# Editing a nanobody against a CATRA-associated small protein

Our target is the CATRA-Associated Small Protein domain-containing protein from Actinomadura.

Target sequence: MERWPETSVREELLDLLNEIPRWRLPDDRWDRTEQYLRALDDALAARDIAELDAAAAGVELCCARRVTRLGEPSTVPPPEPVLERVNQLIHALEPTAPETPEDPLPEPPPVPS

Starting nanobody, numbered sequentially like the target: QVQLQESGGGLVQAGGSLRLSCAASGSIGIILAMDWDRQAPGKQRELVATIFSNGAIFYADSVKGRFTISRDNAKNTVYLQMNSLKPEDTAVYYCNAAIRGYDGGVYDYWGQGTQVTVSS

In silico complex, binder last:
Amino acid sequence: MERWPETSVREELLDLLNEIPRWRLPDDRWDRTEQYLRALDDALAARDIAELDAAAAGVELCCARRVTRLGEPSTVPPPEPVLERVNQLIHALEPTAPETPEDPLPEPPPVPS
Amino acid sequence: QVQLQESGGGLVQAGGSLRLSCAASGSIGIILAMDWDRQAPGKQRELVATIFSNGAIFYADSVKGRFTISRDNAKNTVYLQMNSLKPEDTAVYYCNAAIRGYDGGVYDYWGQGTQVTVSS
Repeated sequence: MERWPETSVREELLDLLNEIPRWRLPDDRWDRTEQYLRALDDALAARDIAELDAAAAGVELCCARRVTRLGEPSTVPPPEPVLERVNQLIHALEPTAPETPEDPLPEPPPVPS
Repeated sequence: QVQLQESGGGLVQAGGSLRLSCAASGSIGIILAMDWDRQAPGKQRELVATIFSNGAIFYADSVKGRFTISRDNAKNTVYLQMNSLKPEDTAVYYCNAAIRGYDGGVYDYWGQGTQVTVSS
């Protein structure tokens, strides 16, 4: 049985999340992005595919080119809270991130005589 | 051009209900999402609820279980049913539509806002 969410969804989310560190957005757009990223976290924990789809769509739209009636505000790279959440989400979605406390099976040492 | 017109705001006692409407008109391309934001005096604007073109719905934690966003596709109108209102919900509520234009770009359109006041 594949892990939840299924592989195609997980890969799309990882693609989206890995792009965020390169984004430049106005401050208020980062606030909205963080709200959607938080919702993504909640949806993953609750295994709620509908909320997951909505949160991902929201994050994606934050990057979309937008035109407002006001002049263009300055853009900034992601604030640290956004980057921290992005990293947490990536770790939760990666296939090699089980609940392992860095516990490799050691080779037994040779027995001294 | 796209225009958004909000209605339904007003004064209500705590525990009461209001229903906001936002109708989109004009040269409407493809609506990707419509949402409600709110801004209380002296505070930053915050996202309240979003309905996406595929029917997915997002709610802010502060309104989950109390507010319901819905859409009438035939009228390009979005609604926000607000139940169990609290004084903390007092704000100007703004409608936004994210619309894909003919050039492939995505554009935001904002309404003028409608005042919601919740008295204790």

Every structure and binding outcome here is a computer prediction, not a measurement.

## Tyr107 to Met

We begin in the nanobody's CDR3, changing Tyr107 to Met, and predicted affinity is essentially unchanged. Tyrosine rests against Val67 in a target loop. Methionine does the same and also reaches Thr68, while the nanobody's Asn54 loses its hydrogen bond to target Asp53. The aromatic ring seems dispensable, but we gain nothing and keep the starting design.

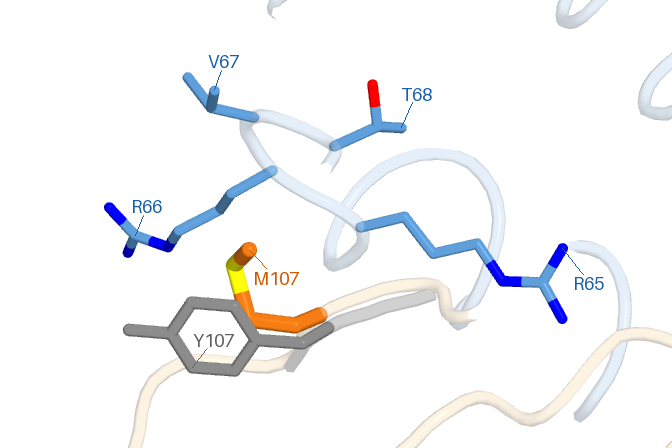
Tyr107 to Met beside target Arg66, Val67 and Thr68, with the old side chain in gray, the new one in orange and target residues in blue. Throughout, dashed lines are the polar contacts of just the one model drawn; some don't hold up in repeat predictions, and the text doesn't count them.

## Phe58 to Glu

Now take Phe58 to Glu, in CDR2. This mutant is predicted to bind far more weakly. Phenylalanine lies against Tyr36 and Ala39 on a target helix, and with glutamate no reliable bound arrangement emerges. Trading a hydrophobic ring for a charge probably suits that surface poorly.

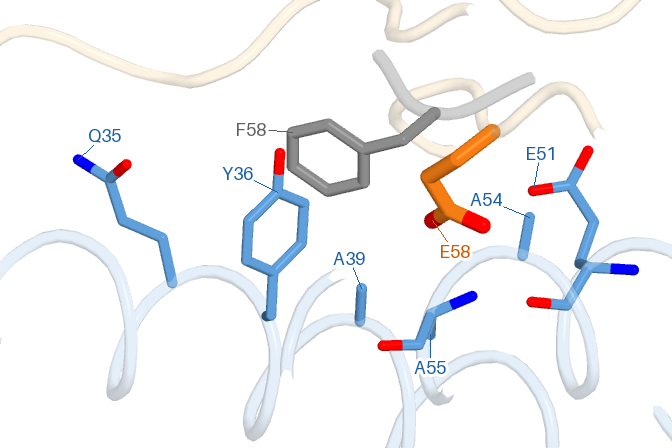
Phe58 to Glu, with target Gln35, Tyr36, Ala39 and Ala54.

## Asp35 to Glu

What about Asp35 to Glu, at the end of CDR1? The predicted effect is neutral. Both acids form a salt bridge with the target's Arg32, so the extra length appears tolerable. Elsewhere, target Leu61 gains contact with the nanobody's Ala98 and loses it with Phe52. We stay with aspartate.

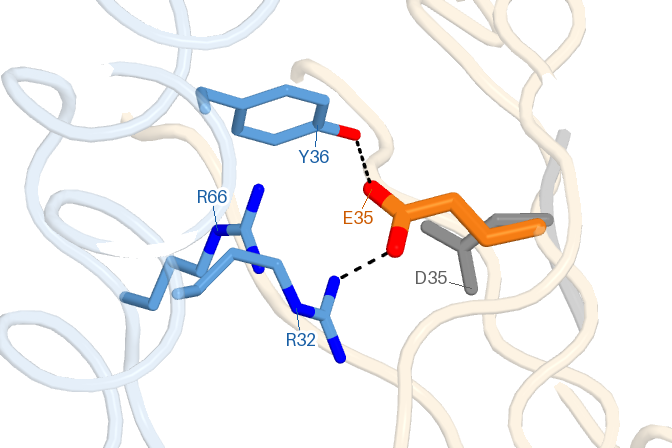
Asp35 to Glu, with target Arg32, Tyr36 and Arg66.

## Phe58 to Tyr

Changing Phe58 to Tyr is predicted to strengthen binding. The ring still sits against the target's Tyr36 and Ala39, although the bond from nanobody Asn54 to target Asp53 disappears. Those contacts alone don't explain the gain. Further models carrying Tyr58 show it hydrogen bonding to target Gln35, so the added hydroxyl may contribute. This becomes the best design so far, and we build on it.

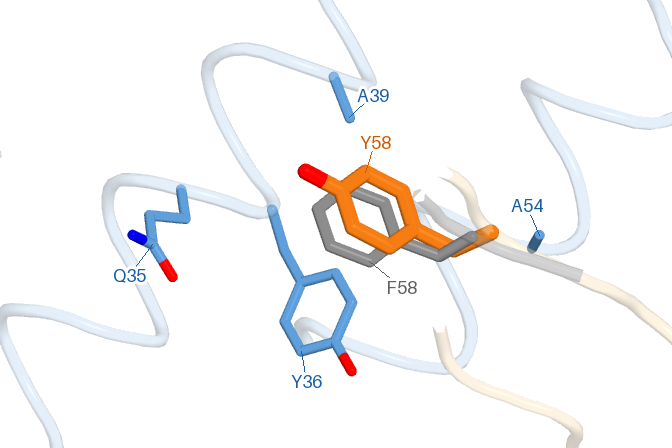
Phe58 to Tyr, with target Gln35, Tyr36 and Ala39.

## Thr50 to Tyr

Staying in CDR2, we change Thr50 to Tyr, and predicted affinity decreases sharply. Threonine makes a hydrogen bond to the target's Tyr36, whereas the mutant cannot be placed on the target with confidence. Both side chains carry a hydroxyl, but tyrosine holds it at the far end of a ring, and there is probably no room for that.

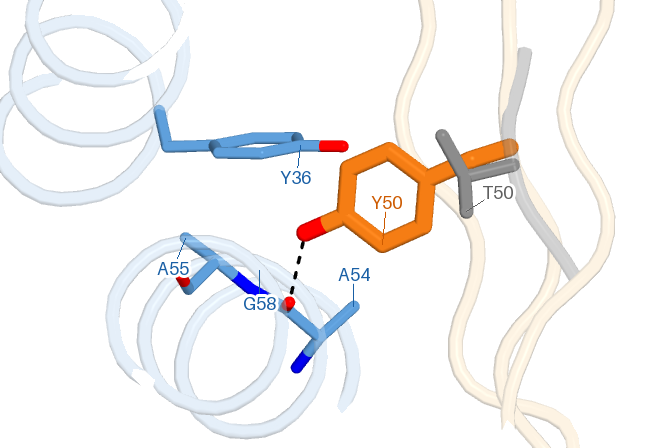
Thr50 to Tyr, with target Tyr36, Ala54, Ala55 and Gly58.

## Phe52 to Tyr

With Phe52 to Tyr, also in CDR2, the predicted effect is strongly negative. Phenylalanine nestles among the target's Tyr36, Ala54, Ala57, Gly58 and Leu61. Tyrosine keeps most of that packing, exchanges packing on Tyr36 for a hydrogen bond, and also bonds to the backbone of Ala54 and Gly58.

So new hydrogen bonds need not be an improvement. Burying a hydroxyl in this largely nonpolar patch may cost more than they repay, particularly where the helix backbone already has partners of its own.

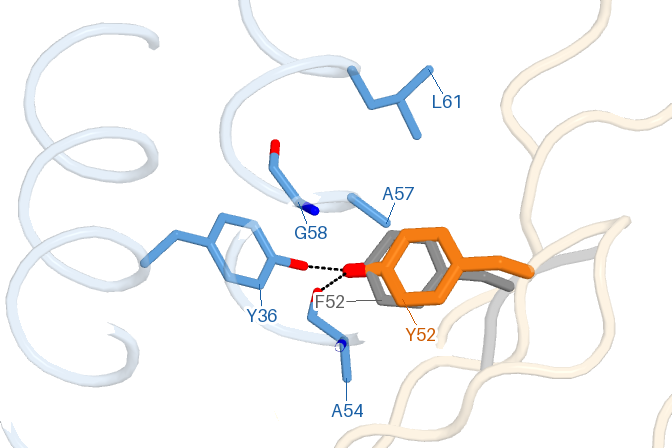
Phe52 to Tyr, with target Tyr36, Ala54, Ala57, Gly58 and Leu61.

## Phe52 to Thr

At the same position, Phe52 to Thr is predicted to bind much worse, and no dependable complex emerges. The small side chains of the target's Ala54, Ala57 and Gly58 offer a surface for a ring to lie on, which threonine is probably too short to cover. Together with the tyrosine result, this suggests a need for something both large and nonpolar.

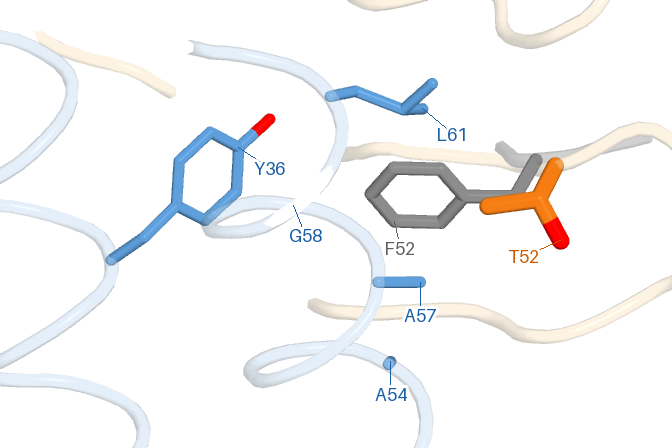
Phe52 to Thr, with target Tyr36, Ala54, Ala57, Gly58 and Leu61.

## Tyr58 to Thr and Asp108 to Asn

Here we pair Tyr58 to Thr in CDR2 with Asp108 to Asn in CDR3, and the mutant is predicted to bind far more weakly. Beforehand, Tyr58 covers the target's Tyr36 and Ala39, while Asp108 only grazes Arg66 and Thr68 in this model. Afterward, the nanobody has no convincing placement. We have removed both a ring and a charge, and this mutant cannot tell us which matters more.

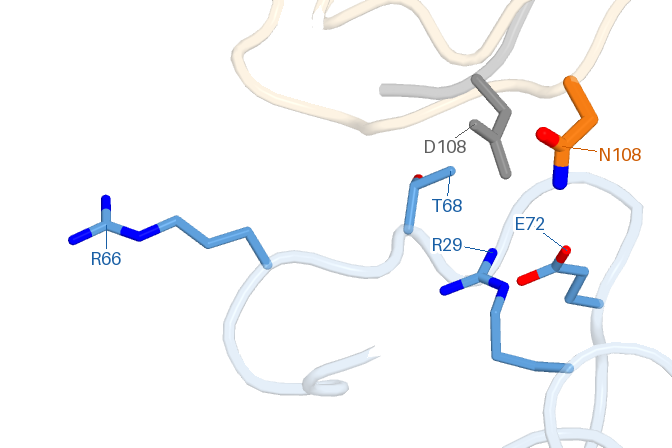
Asp108 to Asn, with target Arg29, Arg66, Thr68 and Glu72.

## Tyr107 to Arg

Back in CDR3, we change Tyr107 to Arg, and predicted affinity increases. In this comparison tyrosine just brushes the target's Arg66, and arginine just brushes Val67. Such faint contacts don't account for the improvement, and charge offers no easy answer, since this target loop is itself rich in arginine. Arg107 joins Tyr58 in the best design so far.

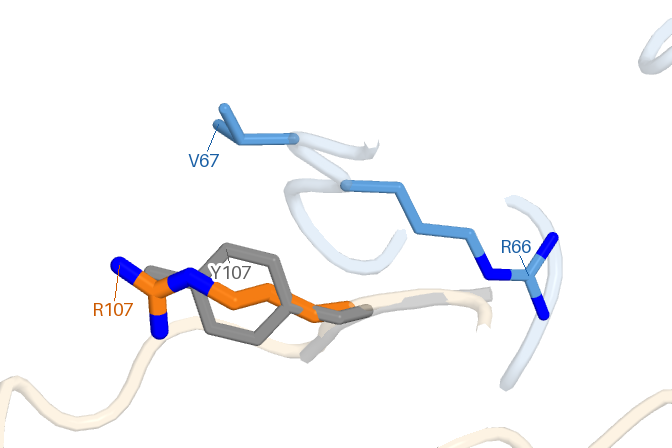
Tyr107 to Arg, with target Arg66 and Val67.

## Asp35 to Arg

Next comes Asp35 to Arg in CDR1, which is predicted to weaken binding greatly. The salt bridge to the target's Arg32 gives way to positive charges side by side. The new arginine does lean on Arg32 and hydrogen bond to Tyr36, but the nanobody now sits differently on the target. Recall that glutamate is tolerated here: negative charge seems to matter more than exact length.

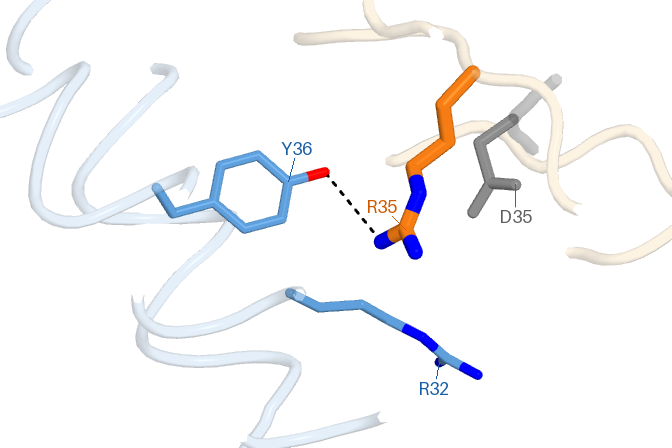
Asp35 to Arg, with target Arg32 and Tyr36.

## Ala33 to Lys and Asn96 to Tyr

This mutant combines Ala33 to Lys in CDR1 with Asn96 to Tyr at the base of CDR3. Predicted affinity decreases steeply. Originally, Ala33 lightly touches the target's Leu61, and Asn96 lightly touches Arg32. Lysine reaches Leu61 and bonds to Tyr36, but brings its positive charge near Arg32, while the new tyrosine only skims Arg66.

Other contacts vanish too: nanobody Tyr58 with target Gln35, Ala98 with Leu61, and Val106 with Ala64. Repulsion and crowding are both plausible, though we cannot separate the edits.

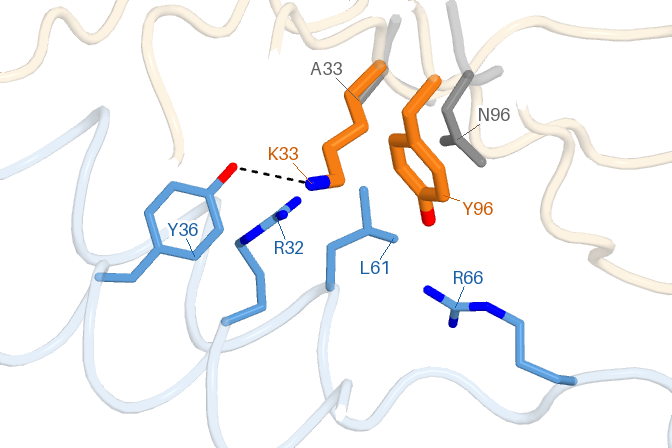
Ala33 to Lys and Asn96 to Tyr, with target Arg32, Tyr36, Leu61 and Arg66.

## Ala56 to Ser

Consider Ala56 to Ser, in CDR2. The predicted effect is negative, and it is large. Either residue sits against the target's Ala54, so the contacts leave the loss unexplained. Perhaps a hydroxyl is unwelcome against that methyl group, but this is only a guess.

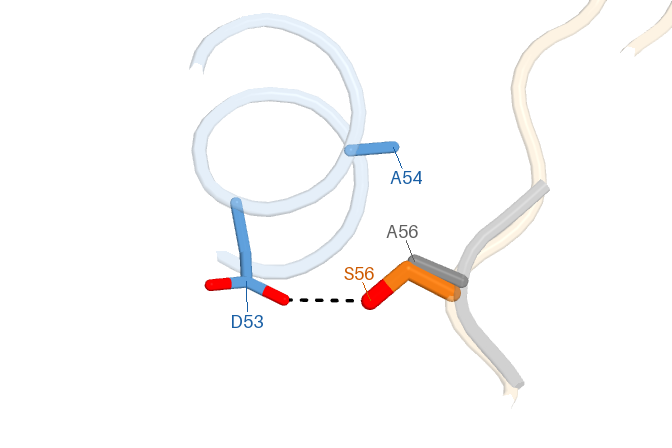
Ala56 to Ser, with target Asp53 and Ala54.

## Val106 to Ile and Asp108 to Glu

Within CDR3, we make Val106 to Ile together with Asp108 to Glu, and the mutant is predicted to bind much worse. Val106 touches the target's Ala64, and its backbone hydrogen bonds to the backbone of Arg65 and Arg66. Isoleucine loses those bonds and rests on Leu61 and Arg66 instead. Meanwhile, the salt bridge from position 108 moves from target Arg66 to Arg29. The larger side chains may pull CDR3 out of register with the target loop, though either edit could be responsible.

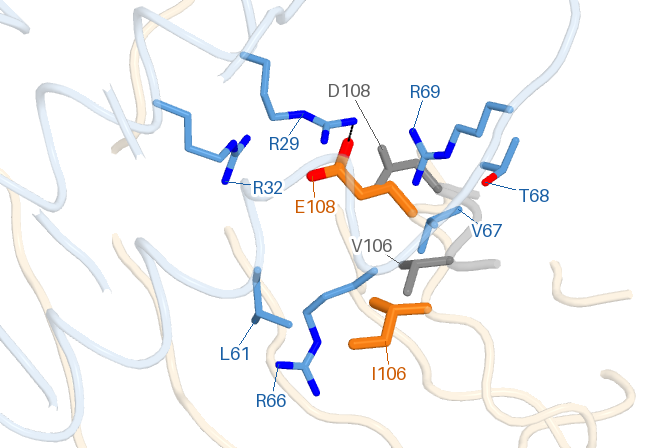
Val106 to Ile and Asp108 to Glu, with target Arg29, Leu61, Arg66 and Val67.

## Thr50 to Tyr and Phe52 to Val

Now we pair Thr50 to Tyr with Phe52 to Val in CDR2. Together they are predicted to weaken binding severely. We start with threonine bonded to the target's Tyr36 and phenylalanine spread over Tyr36, Ala54, Ala57 and Gly58, and we end without a trustworthy complex. Shrinking one residue evidently fails to offset enlarging its neighbor. Since Tyr50 is already damaging alone, we learn little about valine itself.

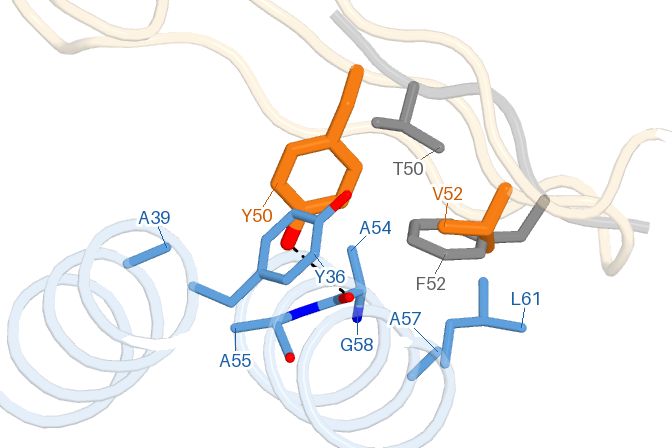
Thr50 to Tyr and Phe52 to Val, with target Tyr36, Ala54, Ala57, Gly58 and Leu61.

## Asp103 to Gln

For Asp103 to Gln, in CDR3, predicted affinity decreases by a wide margin. Neither side chain holds a lasting contact with the target, although in the framework Leu47 loses a backbone hydrogen bond to target Gln35. Direct contacts give us no explanation. The aspartate might shape CDR3, or attract the target's arginines from a distance.

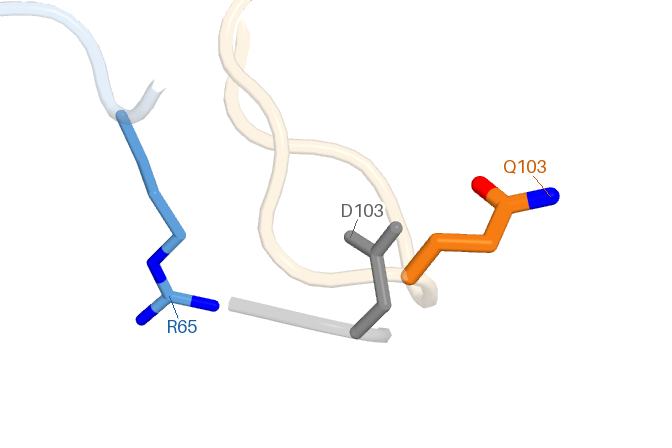
Asp103 to Gln, with target Arg65.

## Val106 to Tyr

When we change Val106 to Tyr, the nanobody is predicted to bind more weakly. The ring finds the target's Arg29 and Leu61, but valine's contact with Ala64 and its backbone bonds to Arg65 and Arg66 are gone. Nanobody Tyr58 also lets go of target Gln35. As in the isoleucine mutant, a larger residue here coincides with lost backbone pairing, which suggests that bulk gets in the way.

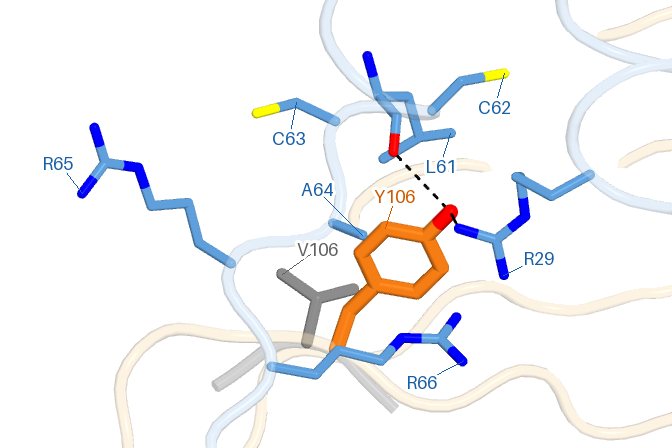
Val106 to Tyr, with target Arg29, Leu61, Ala64, Arg65 and Arg66.

## Asp108 to Asn

Here is Asp108 to Asn by itself, and the predicted effect is strongly negative. In the best design so far, aspartate forms a salt bridge with the target's Arg66. Asparagine has nearly the same shape without the charge, and the bound arrangement becomes uncertain, so the charge is probably what counts. This edit could also account for the loss when it is paired with Tyr58 to Thr.

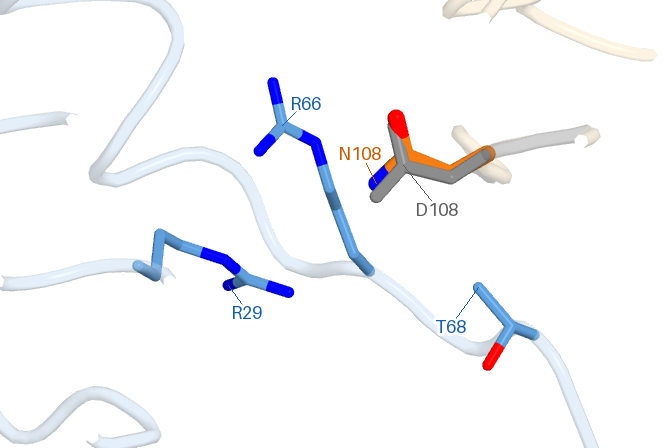
Asp108 to Asn, with the mutant laid onto the earlier design's pose beside target Arg29, Arg66 and Thr68.

## Ala98 to Thr and Val106 to Thr

We combine Ala98 to Thr with Val106 to Thr, both in CDR3, and this mutant is predicted to bind more tightly. Position 98 stays against the target's Leu61. Position 106 gives up Ala64, and its backbone now pairs with target Val67 in place of Arg65 and Arg66. Threonine is about the size of valine, which may let it preserve a backbone connection. We cannot credit either edit alone, and we carry both forward.

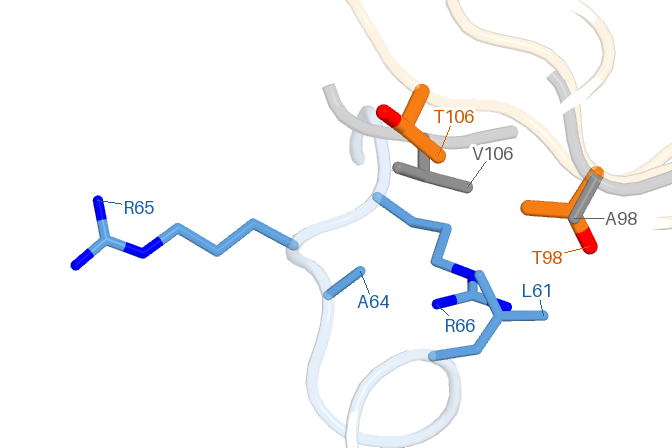
Ala98 to Thr and Val106 to Thr, with target Leu61, Ala64, Arg65 and Arg66.

## What this target wants

That mutant is our best overall. It carries Tyr58, Thr98, Thr106 and Arg107, has a confidently modelled interface, and is predicted to bind far better than the starting nanobody.

Final sequence: QVQLQESGGGLVQAGGSLRLSCAASGSIGIILAMDWDRQAPGKQRELVATIFSNGAIYYADSVKGRFTISRDNAKNTVYLQMNSLKPEDTAVYYCNATIRGYDGGTRDYWGQGTQVTVSS

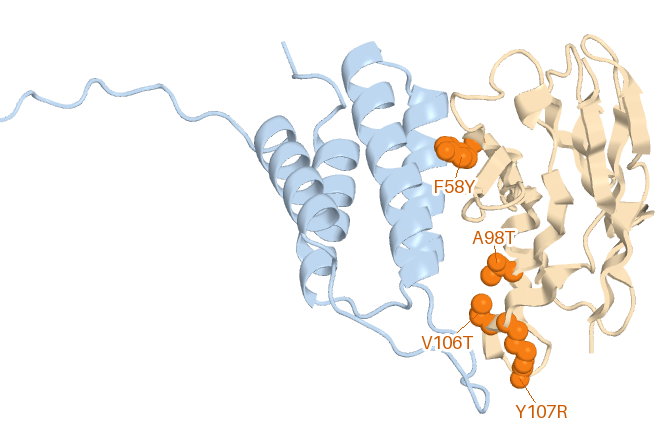
The whole final complex, with the target in pale blue, the nanobody in pale orange and the side chains that differ from the start as orange spheres.

On the target's helices, the predictions favor a closely fitted CDR2. That means Phe52 on the patch from target Ala54 to Leu61, a small Thr50 bonded to target Tyr36, Ala56 against target Ala54, and Tyr58 covering target Tyr36 and Ala39 while bonding to Gln35. Nanobody Leu32 and Leu47 add packing, and Lys64 pairs with target Glu51, though these positions are untested.

Around the target's arginines, the predictions favor acids: Asp or Glu at nanobody position 35, alongside the untested Asp37, facing Arg32, and Asp108 facing Arg66. In CDR3 they also favor a compact residue at 106 whose backbone can pair with the target loop, with Thr106 and Thr98 preferred as a pair. Asp103 and Arg107 are favored for reasons the contacts don't reveal, the latter despite lying near target Arg69.

What the predictions tell us to avoid is positive charge facing target Arg32, neutralizing nanobody Asp103 or Asp108, bulk at 50 or 106, a hydroxyl at 52 or 56, and an acid in place of the ring at 58.